Q: The target is the UPF0102 protein H0V00_01605 from the Terrabacteria group, possibly one domain of it: MTRTARQGLGAAGERLARRHLEEQGFTFLAANWRYAGGELDLVMRDGDVLIFVEVKTRRGERLGAAEESLTPVQAGRLLRAAQLFLAARPEFADTFWRIDLMAITLGPSGAVSRLTHIPNAVQSP

The starting binder is a nanobody, numbered sequentially along its chain: QVQLQESGGGLVQAGGSLRLSCAASGTIVSLYIMGWYRQAPGKQREWVAGITRSGKTEYADFVKGRFTISRDNAKNTVFLQMNSLKPEDTAVYYCNRVTGGLHSPLEPWGKGTQVTVSS

Folding the sequences together gives this model.
């Protein structure tokens, strides 16, 4: 997959993830946030809880494909990025937050074949 | 050195109540977001309830309406009042400072306090 096709796939996945979460009652705060080396795909709110959402998008139809988990390296990157976001936003200093994973598989037509929301994808060992 | 000591667990029949305590030394609980967590045998530790520095509270769905987190700043202690207990609430309960997000405290865990709910 080319870099341009992968960038387009990621952007489509992020739009679909945001739409899905808004339908579930989440409120959108930010997308594609970047600061000081930290990167966050989506920042949402579920009531008084701040939700940092990592979006993983792929093409293909694999029956029984497992939702992707986060590697320890990915989890550490997201944790640091979340902390940078909070440091840059004093209004969230006393706010509950968590990191979720959204795994999206697109079919040949570009329609969603599978969407899995994994709450609390970064947990303490 | 920060030390958090959980207590108040025990054996109780379903429908009963317990009050857990988290006594802190080496830290001031009102300066942190604090949380209660639990771990049943063979399962991952899971968040139960949290209290912010300003006193706002949040609860996991599976305990809403049954558990209440509170804090007594003079005693430097966080509490978890557990009502309408169910056998599935059986676990070791832990408190911690919420330093890595709601579900990911970065601080070491204490020994916890065992809660056992019989049917």
């Amino acid at each position: 997959m080319t870099r341009t096709a992968r960038q387009g796939l990621g952007a489509a996945g992020e739009r679909l993830a945001r739409r899905h979460l808004e339908e579930q009652g989440f409120t959108f705060l930010a997308a594609n946030w970047r600061y000081a080396g930290g990167e966050l795909d989506l920042v949402m709110r579920d009531g008084d809880v701040l939700i940092f959402v990592e979006v993983k998008t792929r093409r293909g139809e694999r029956l029984g494909a497992a939702e992707e988990s986060l590697t320890p390296v990915q989890a550490g990157r997201l944790l640091r990025a979340a902390q940078l976001f909070l440091a840059a936003r004093p209004e969230f200093a006393d706010t509950f937050w968590r990191i979720d994973l959204m795994a999206i598989t697109l079919g040949p037509s570009g329609a969603v074949s599978r969407l899995t929301h994994i709450p609390n994808a970064v947990q303490s060992p | 050195q920060v030390q958090l000591q959980e207590s108040g667990g025990g054996l109780v029949q379903a429908g009963g109540s317990l009050r857990l305590s988290c006594a802190a030394s080496g830290t001031i609980v009102s300066l942190y977001i604090m949380g209660w967590y639990r771990q049943a045998p063979g399962k991952q530790r899971e968040w139960v309830a949290g209290i912010t520095r300003s006193g706002k509270t949040e609860y996991a769905d599976f305990v809403k309406g049954r558990f209440t987190i509170s804090r007594d700043n003079a005693k430097n202690t966080v509490f978890l009042q557990m009502n309408s207990l169910k056998p599935e609430d059986t676990a070791v309960y832990y408190c911690n400072r919420v330093t890595g997000g709601l579900h990911s405290p970065l601080e070491p865990w204490g020994k916890g306090t065992q809660v056992t709910v019989s049917s």

How does it sit?

A: The structures and outcomes here all come from computational prediction of the interface, not from measurement. The binder's Ile33 in CDR1 and Thr52 in CDR2 rest against the target's loop residues Asp94 and Phe96. Binder Thr52, Arg53 and Ser54 hydrogen-bond to Asp94, and Arg53 adds a salt bridge. In CDR3, Leu102 pairs backbones with the target's strand at Trp97, while His103 through Pro105 reach toward target Asn120, Gln123 and Ser124. Each round is compared with the parent, the best design up to then.

Q: How does Ile51Val stack up against the parent on binding?

A: Behind it, by prediction. The binder's Ile51, in CDR2, only grazes target Phe96, yet with valine there is no reliable pose. So faint a contact doesn't explain the loss.

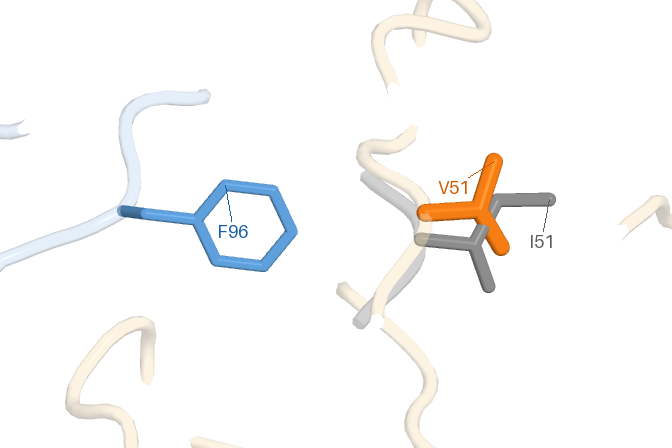
Ile51Val near target Phe96, with the old side chain gray, the new one orange and target residues blue. Each close-up shows one of several predicted models, with close polar atoms joined by dashes; the text goes by what most predictions agree on, which may be fewer bonds.

Q: Can Ile51Ala/His103Gly out-bind the parent?

A: Yes, it is predicted to, and it becomes the parent. Binder Ala51 brushes target Phe96 as isoleucine did. In CDR3, Gly103 gives up histidine's packing on target Arg98 and Asn120 and its backbone pairing with Ser124, but hydrogen-bonds to Asn120 through its backbone. Glycine may let the loop settle more comfortably, though neither edit can be credited alone.

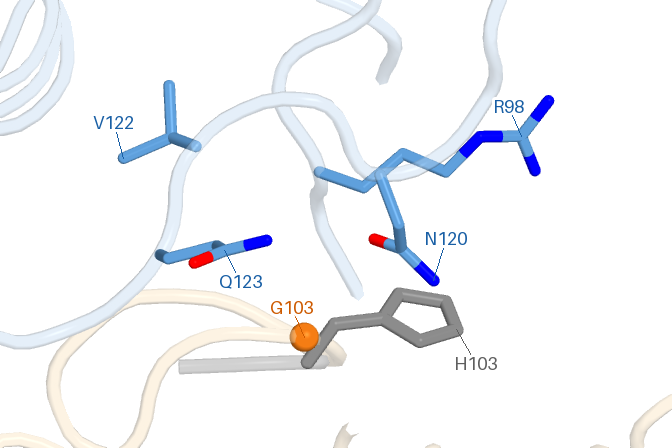
His103Gly with target Arg98, Asn120, Val122 and Gln123.

Q: Could Gly101Met weaken the interaction with the target?

A: Yes, it likely weakens it, according to the prediction. The binder's Gly101 in CDR3 scarcely meets target Trp97, whereas methionine lies against Leu79, Trp97, Ile99 and Val122. That looks like suitable hydrophobic company, so the contacts alone don't account for the result.

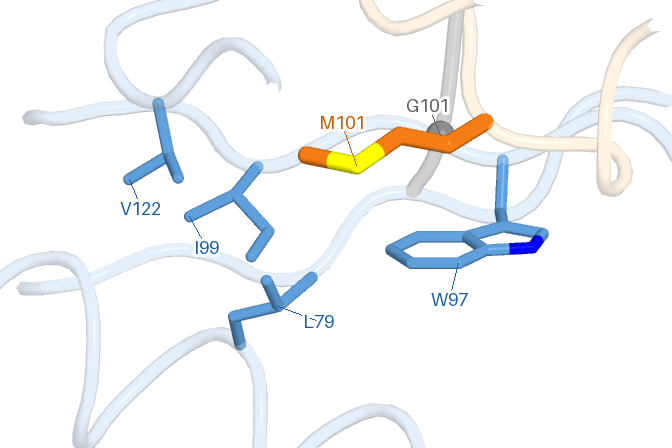
Gly101Met with target Leu79, Trp97, Ile99 and Val122.

Q: If Gly100Ser were made, would binding suffer?

A: Yes, predicted binding suffers badly. Binder Gly100, in CDR3, lightly touches target Leu79 and Trp97, and the serine variant cannot be placed with confidence. There may be no room for a side chain, or the loop may need a backbone shape that glycine adopts more easily.

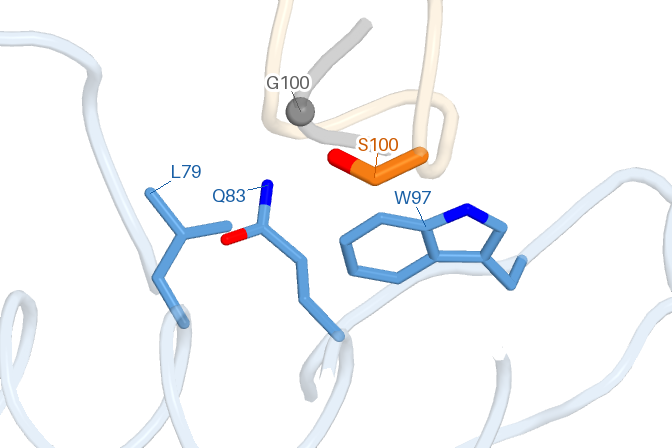
Gly100Ser laid onto the parent's pose, with target Leu79, Gln83 and Trp97.

Q: Is Gly50Glu worth synthesizing if my goal is tighter binding?

A: No, it is expected to bind far worse. The binder's Gly50 in CDR2 just reaches target Phe96, and glutamate leaves the pose uncertain. A long, charged side chain plausibly crowds that ring and is costly to shield from water.

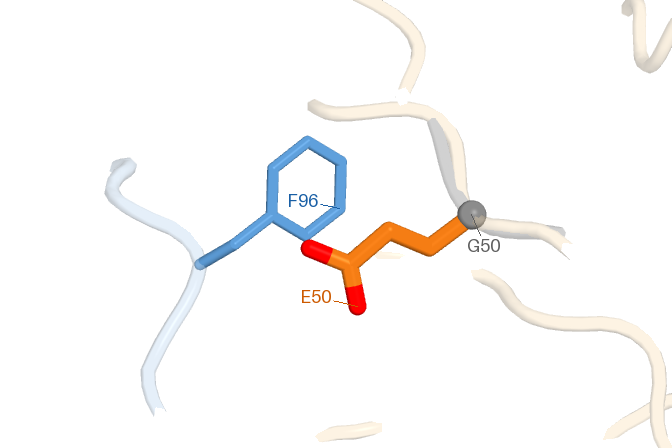
Gly50Glu laid onto the parent's pose, with target Phe96.

Q: Where does Gly101Asp/Leu102Tyr stand against the parent?

A: Far behind in predicted binding, with no dependable pose. In the parent, binder Gly101 skims target Trp97, while Leu102 leans on Phe96 and pairs backbones with Trp97. Aspartate may bring charge to a greasy surface, and tyrosine may be too large for the pairing. Either could be responsible.

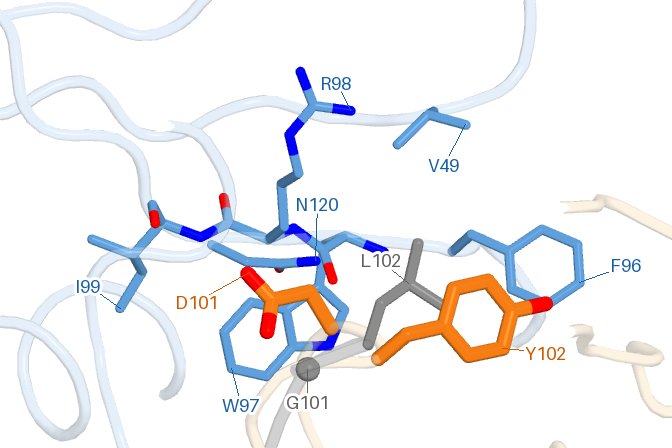
Gly101Asp/Leu102Tyr laid onto the parent's pose, with target Val49, Phe96, Trp97, Arg98, Ile99 and Asn120.

Q: Can Arg53Gln/Gly103Tyr bind more tightly than the parent?

A: No, it falls far short in the prediction, and its placement is unreliable. Glutamine cannot make the salt bridge between binder Arg53 and target Asp94. Tyrosine adds a large ring where binder Gly103 hydrogen-bonds to target Asn120. Lost charge and added bulk are both plausible causes.

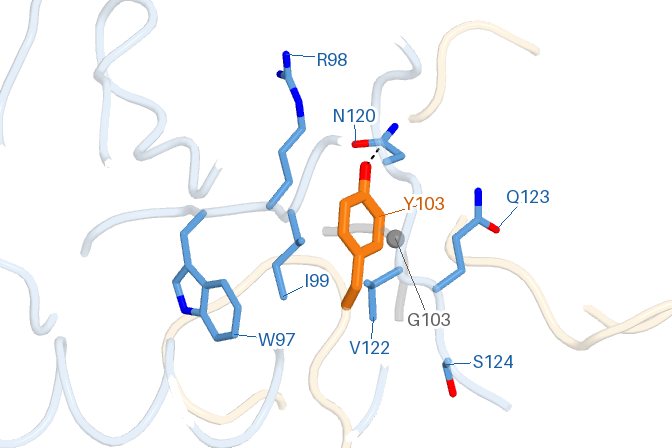
Gly103Tyr with target Trp97, Arg98, Ile99, Asn120, Val122, Gln123 and Ser124.

Q: Could Ser104Ile weaken the interaction?

A: Yes, the modelled interaction is weaker. Binder Ser104 in CDR3 sits loosely by target Val122, Gln123 and Ser124, while isoleucine presses against Leu79 and Trp97 instead. Reaching those hydrophobic residues may pull the loop out of its preferred position.

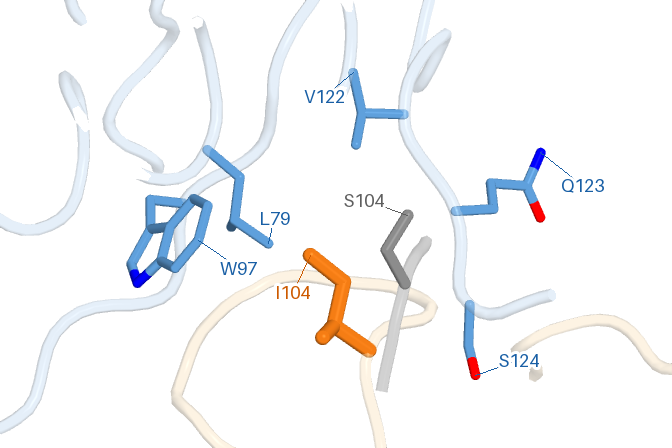
Ser104Ile with target Leu79, Trp97, Val122, Gln123 and Ser124.

Q: Would binding suffer with Arg53His?

A: Yes, the computed loss is large. Binder Arg53 holds target Asp94 through packing, a backbone hydrogen bond and a salt bridge, and histidine yields no trustworthy pose. It is shorter and mostly uncharged, so this single edit suggests that arginine's reach and charge matter.

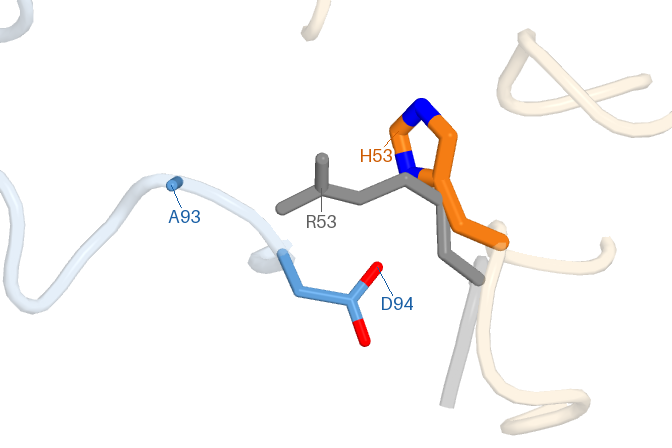
Arg53His with target Ala93 and Asp94.

Q: Is Leu102Ile worth making for tighter binding?

A: Yes, likely so: predicted binding improves, and it becomes the parent. Binder Ile102 keeps leucine's contact with target Phe96 and its backbone pairing with Trp97, and now also packs against Trp97 and Arg98. Isoleucine branches close to the backbone and favors extended conformations, which probably suits a residue lying along a target strand.

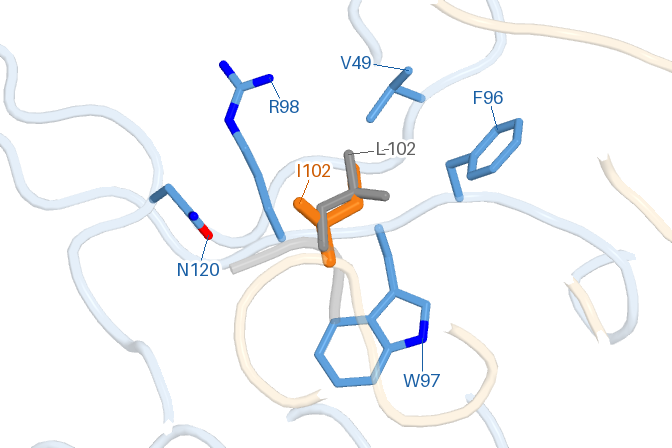
Leu102Ile with target Val49, Phe96, Trp97, Arg98 and Asn120.

Q: How does Ile33Asp/Lys56Arg compare with the parent?

A: It trails in predicted binding. Binder Ile33 packs against target Asp94 and Phe96; aspartate keeps the Phe96 contact but puts a negative charge beside Asp94. In CDR2, Lys56 grazes target Asp48, whereas Arg56 forms a salt bridge with Asp94. Meanwhile, binder Arg53 loses its own bridge, and both it and Ser54 lose backbone hydrogen bonds to Asp94. Binder Glu58 now contacts target Asp48, and binder Asp61 nears the like-charged target Asp46. The new bridge apparently doesn't repay the disruption, though the two edits can't be separated.

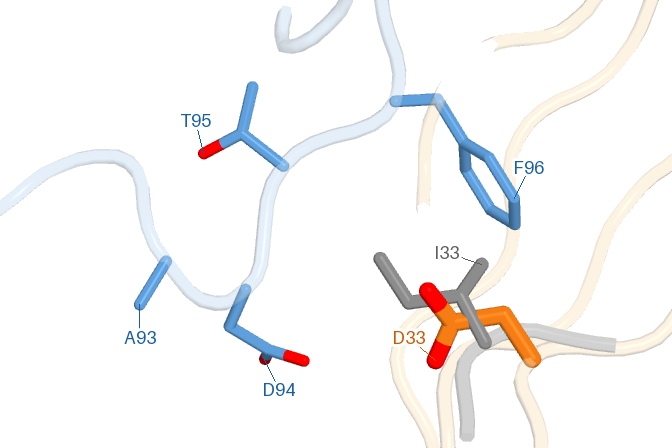
Ile33Asp with target Ala93, Asp94, Thr95 and Phe96.

Q: With Ile102 in place, can Gly101Met out-bind the parent?

A: No, it is predicted to fall far short. Where binder Gly101 hardly touches target Trp97, methionine meets Leu79, Trp97, Val122 and Gln123. However, binder Ile102 loses its packing on Trp97 and Arg98, and Gly103 loses the backbone pairing it has with target Ser124 in this parent. Methionine seems to gain its contacts at its neighbors' expense.

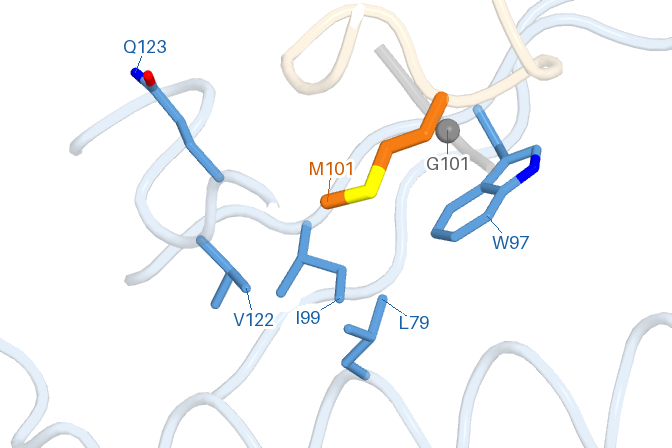
Gly101Met with target Leu79, Trp97, Ile99, Val122 and Gln123.

Q: Could Ser104Gly loosen the hold on the target?

A: Yes, binding is expected to weaken. Binder Ser104 now brushes target Leu79 and Ser124. Glycine keeps only the light Ser124 touch, although binder Pro105 gains a backbone hydrogen bond to that residue. The contacts give no clear reason, but a second consecutive glycine may leave the loop too flexible.

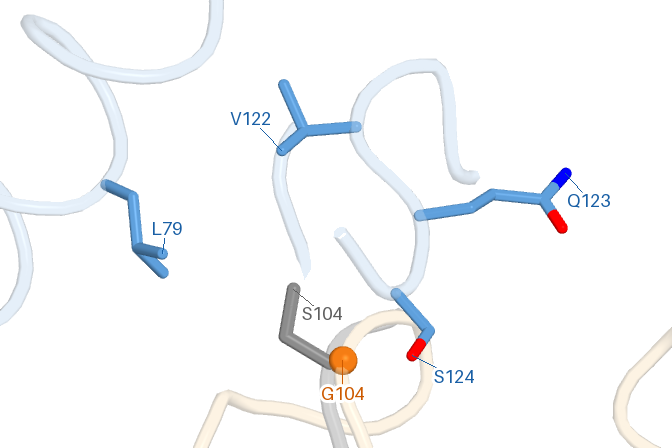
Ser104Gly with target Leu79, Val122, Gln123 and Ser124.

Q: If Gly103Ser were made, would binding suffer?

A: Yes, in the prediction it does. Binder Ser103 retains glycine's backbone pairing with target Ser124 and adds hydrogen bonds to Asn120 and the backbone of Val122. Those bonds may not cover the cost of shedding water or of restricting the loop's shape.

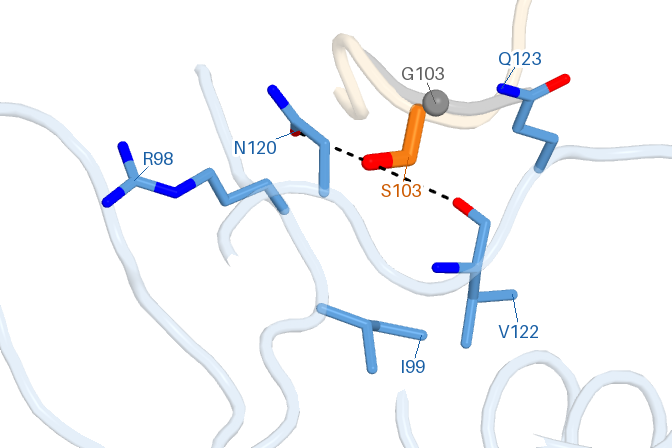
Gly103Ser with target Arg98, Ile99, Asn120, Val122 and Gln123.

Q: Is Arg53Lys/Pro105Arg worth synthesizing for tighter binding?

A: No, its predicted binding is much worse. Binder Lys53 keeps the packing and backbone hydrogen bond to target Asp94 but loses the salt bridge, despite its positive charge. In CDR3, Pro105 skims target Ser124, and arginine merely skims Ser124 and Pro125. The missing bridge fits the other results at binder position 53, but losing proline's rigidity could also contribute.

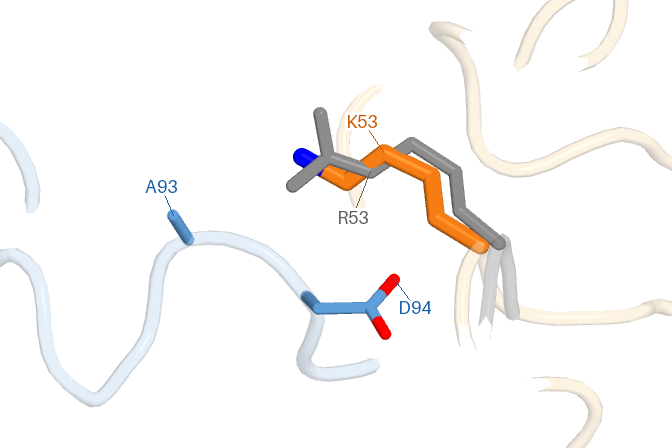
Arg53Lys with target Ala93 and Asp94.

Q: How does Ile33Leu stack up against the parent?

A: Ahead of it in predicted binding, so it is carried forward. Binder Leu33 still lies against target Asp94 and Phe96 and adds Thr95, while the binder's Val98 in CDR3 now contacts Phe96 too. Leucine branches farther from the backbone, which may fit this target loop more snugly without introducing charge.

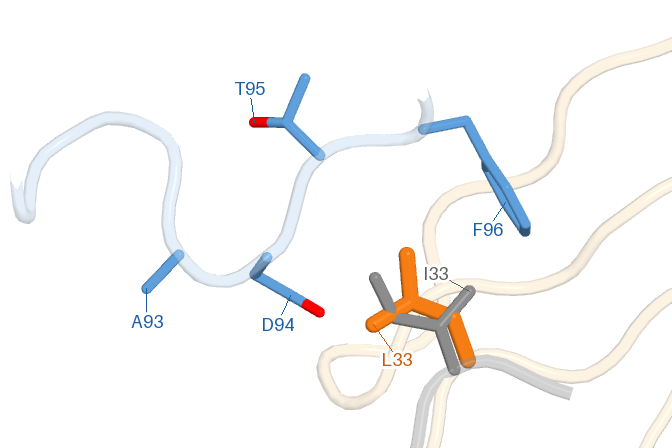
Ile33Leu with target Ala93, Asp94, Thr95 and Phe96.

Q: Can Ala51Met/Gly101Phe out-bind the parent?

A: Yes, by prediction it can, and it becomes the parent. Binder Met51 only grazes target Phe96, as alanine did. Phe101 turns glycine's faint touch on target Trp97 into packing against Leu79, Trp97, Arg98, Ile99 and Val122, and binder Ser104 gains a hydrogen bond to target Ser124. A flat, rigid ring may fit this patch where flexible methionine does not. Still, the edits come together and the parent differs, so phenylalanine's role is an inference.

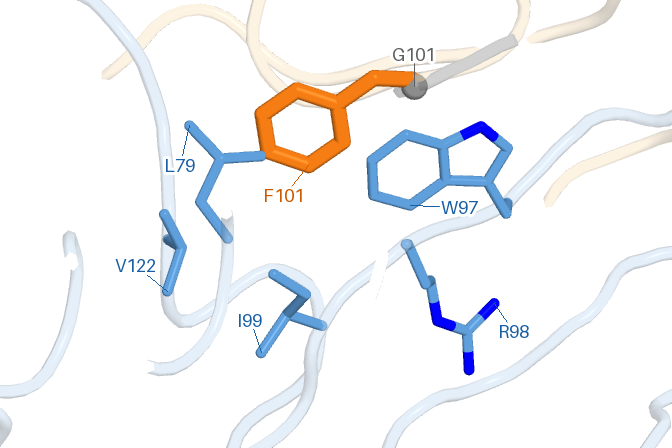
Gly101Phe with target Leu79, Trp97, Arg98, Ile99 and Val122.

Q: Which design is best overall?

A: That last one, carrying Ile33Leu/Ile51Met/Gly101Phe/Leu102Ile/His103Gly relative to the start. Its interface is confidently modelled, and it is predicted to bind far better than the starting design.

Its sequence is: QVQLQESGGGLVQAGGSLRLSCAASGTIVSLYLMGWYRQAPGKQREWVAGMTRSGKTEYADFVKGRFTISRDNAKNTVFLQMNSLKPEDTAVYYCNRVTGFIGSPLEPWGKGTQVTVSS

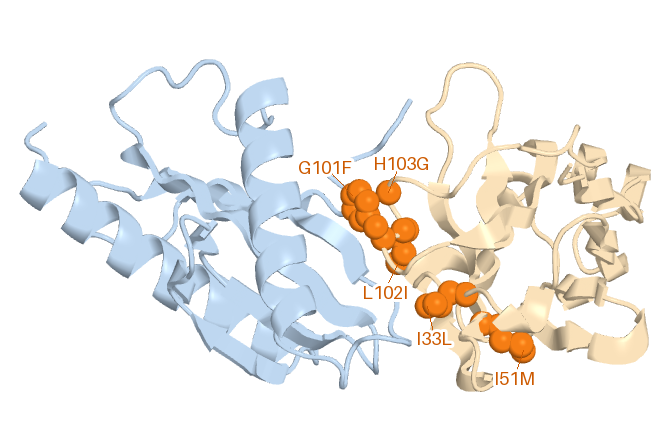
The whole final complex, with the target pale blue, the binder pale orange and side chains that differ from the start as orange spheres.

Q: What does this target want from a binder?

A: The predictions favor a polar grip on target Asp94, made by binder Thr52, Arg53 and Ser54. Every variant replacing that arginine fares far worse, though only histidine is tried alone. Beside this grip, they favor hydrophobic side chains around target Phe96, with leucine at binder position 33 and isoleucine at 102.

Along the target's Trp97 strand, they favor backbone pairing through binder Gly100 and Ile102. Binder Phe101 covers the patch formed by target Leu79, Trp97, Ile99 and Val122, although its benefit is seen only together with Met51, and position 51 shows no clear pattern. Small residues suit the rest: glycine at binder positions 50, 100 and 103, and serine at 104, with the last two bonding to target Ser124.

The predictions argue against methionine at binder position 101 and against replacing those small residues. Every variant with a new acidic residue, at binder position 33, 50 or 101, also loses ground. Extra contacts are no guarantee of better predicted binding, especially when they displace the ones their neighbors already make.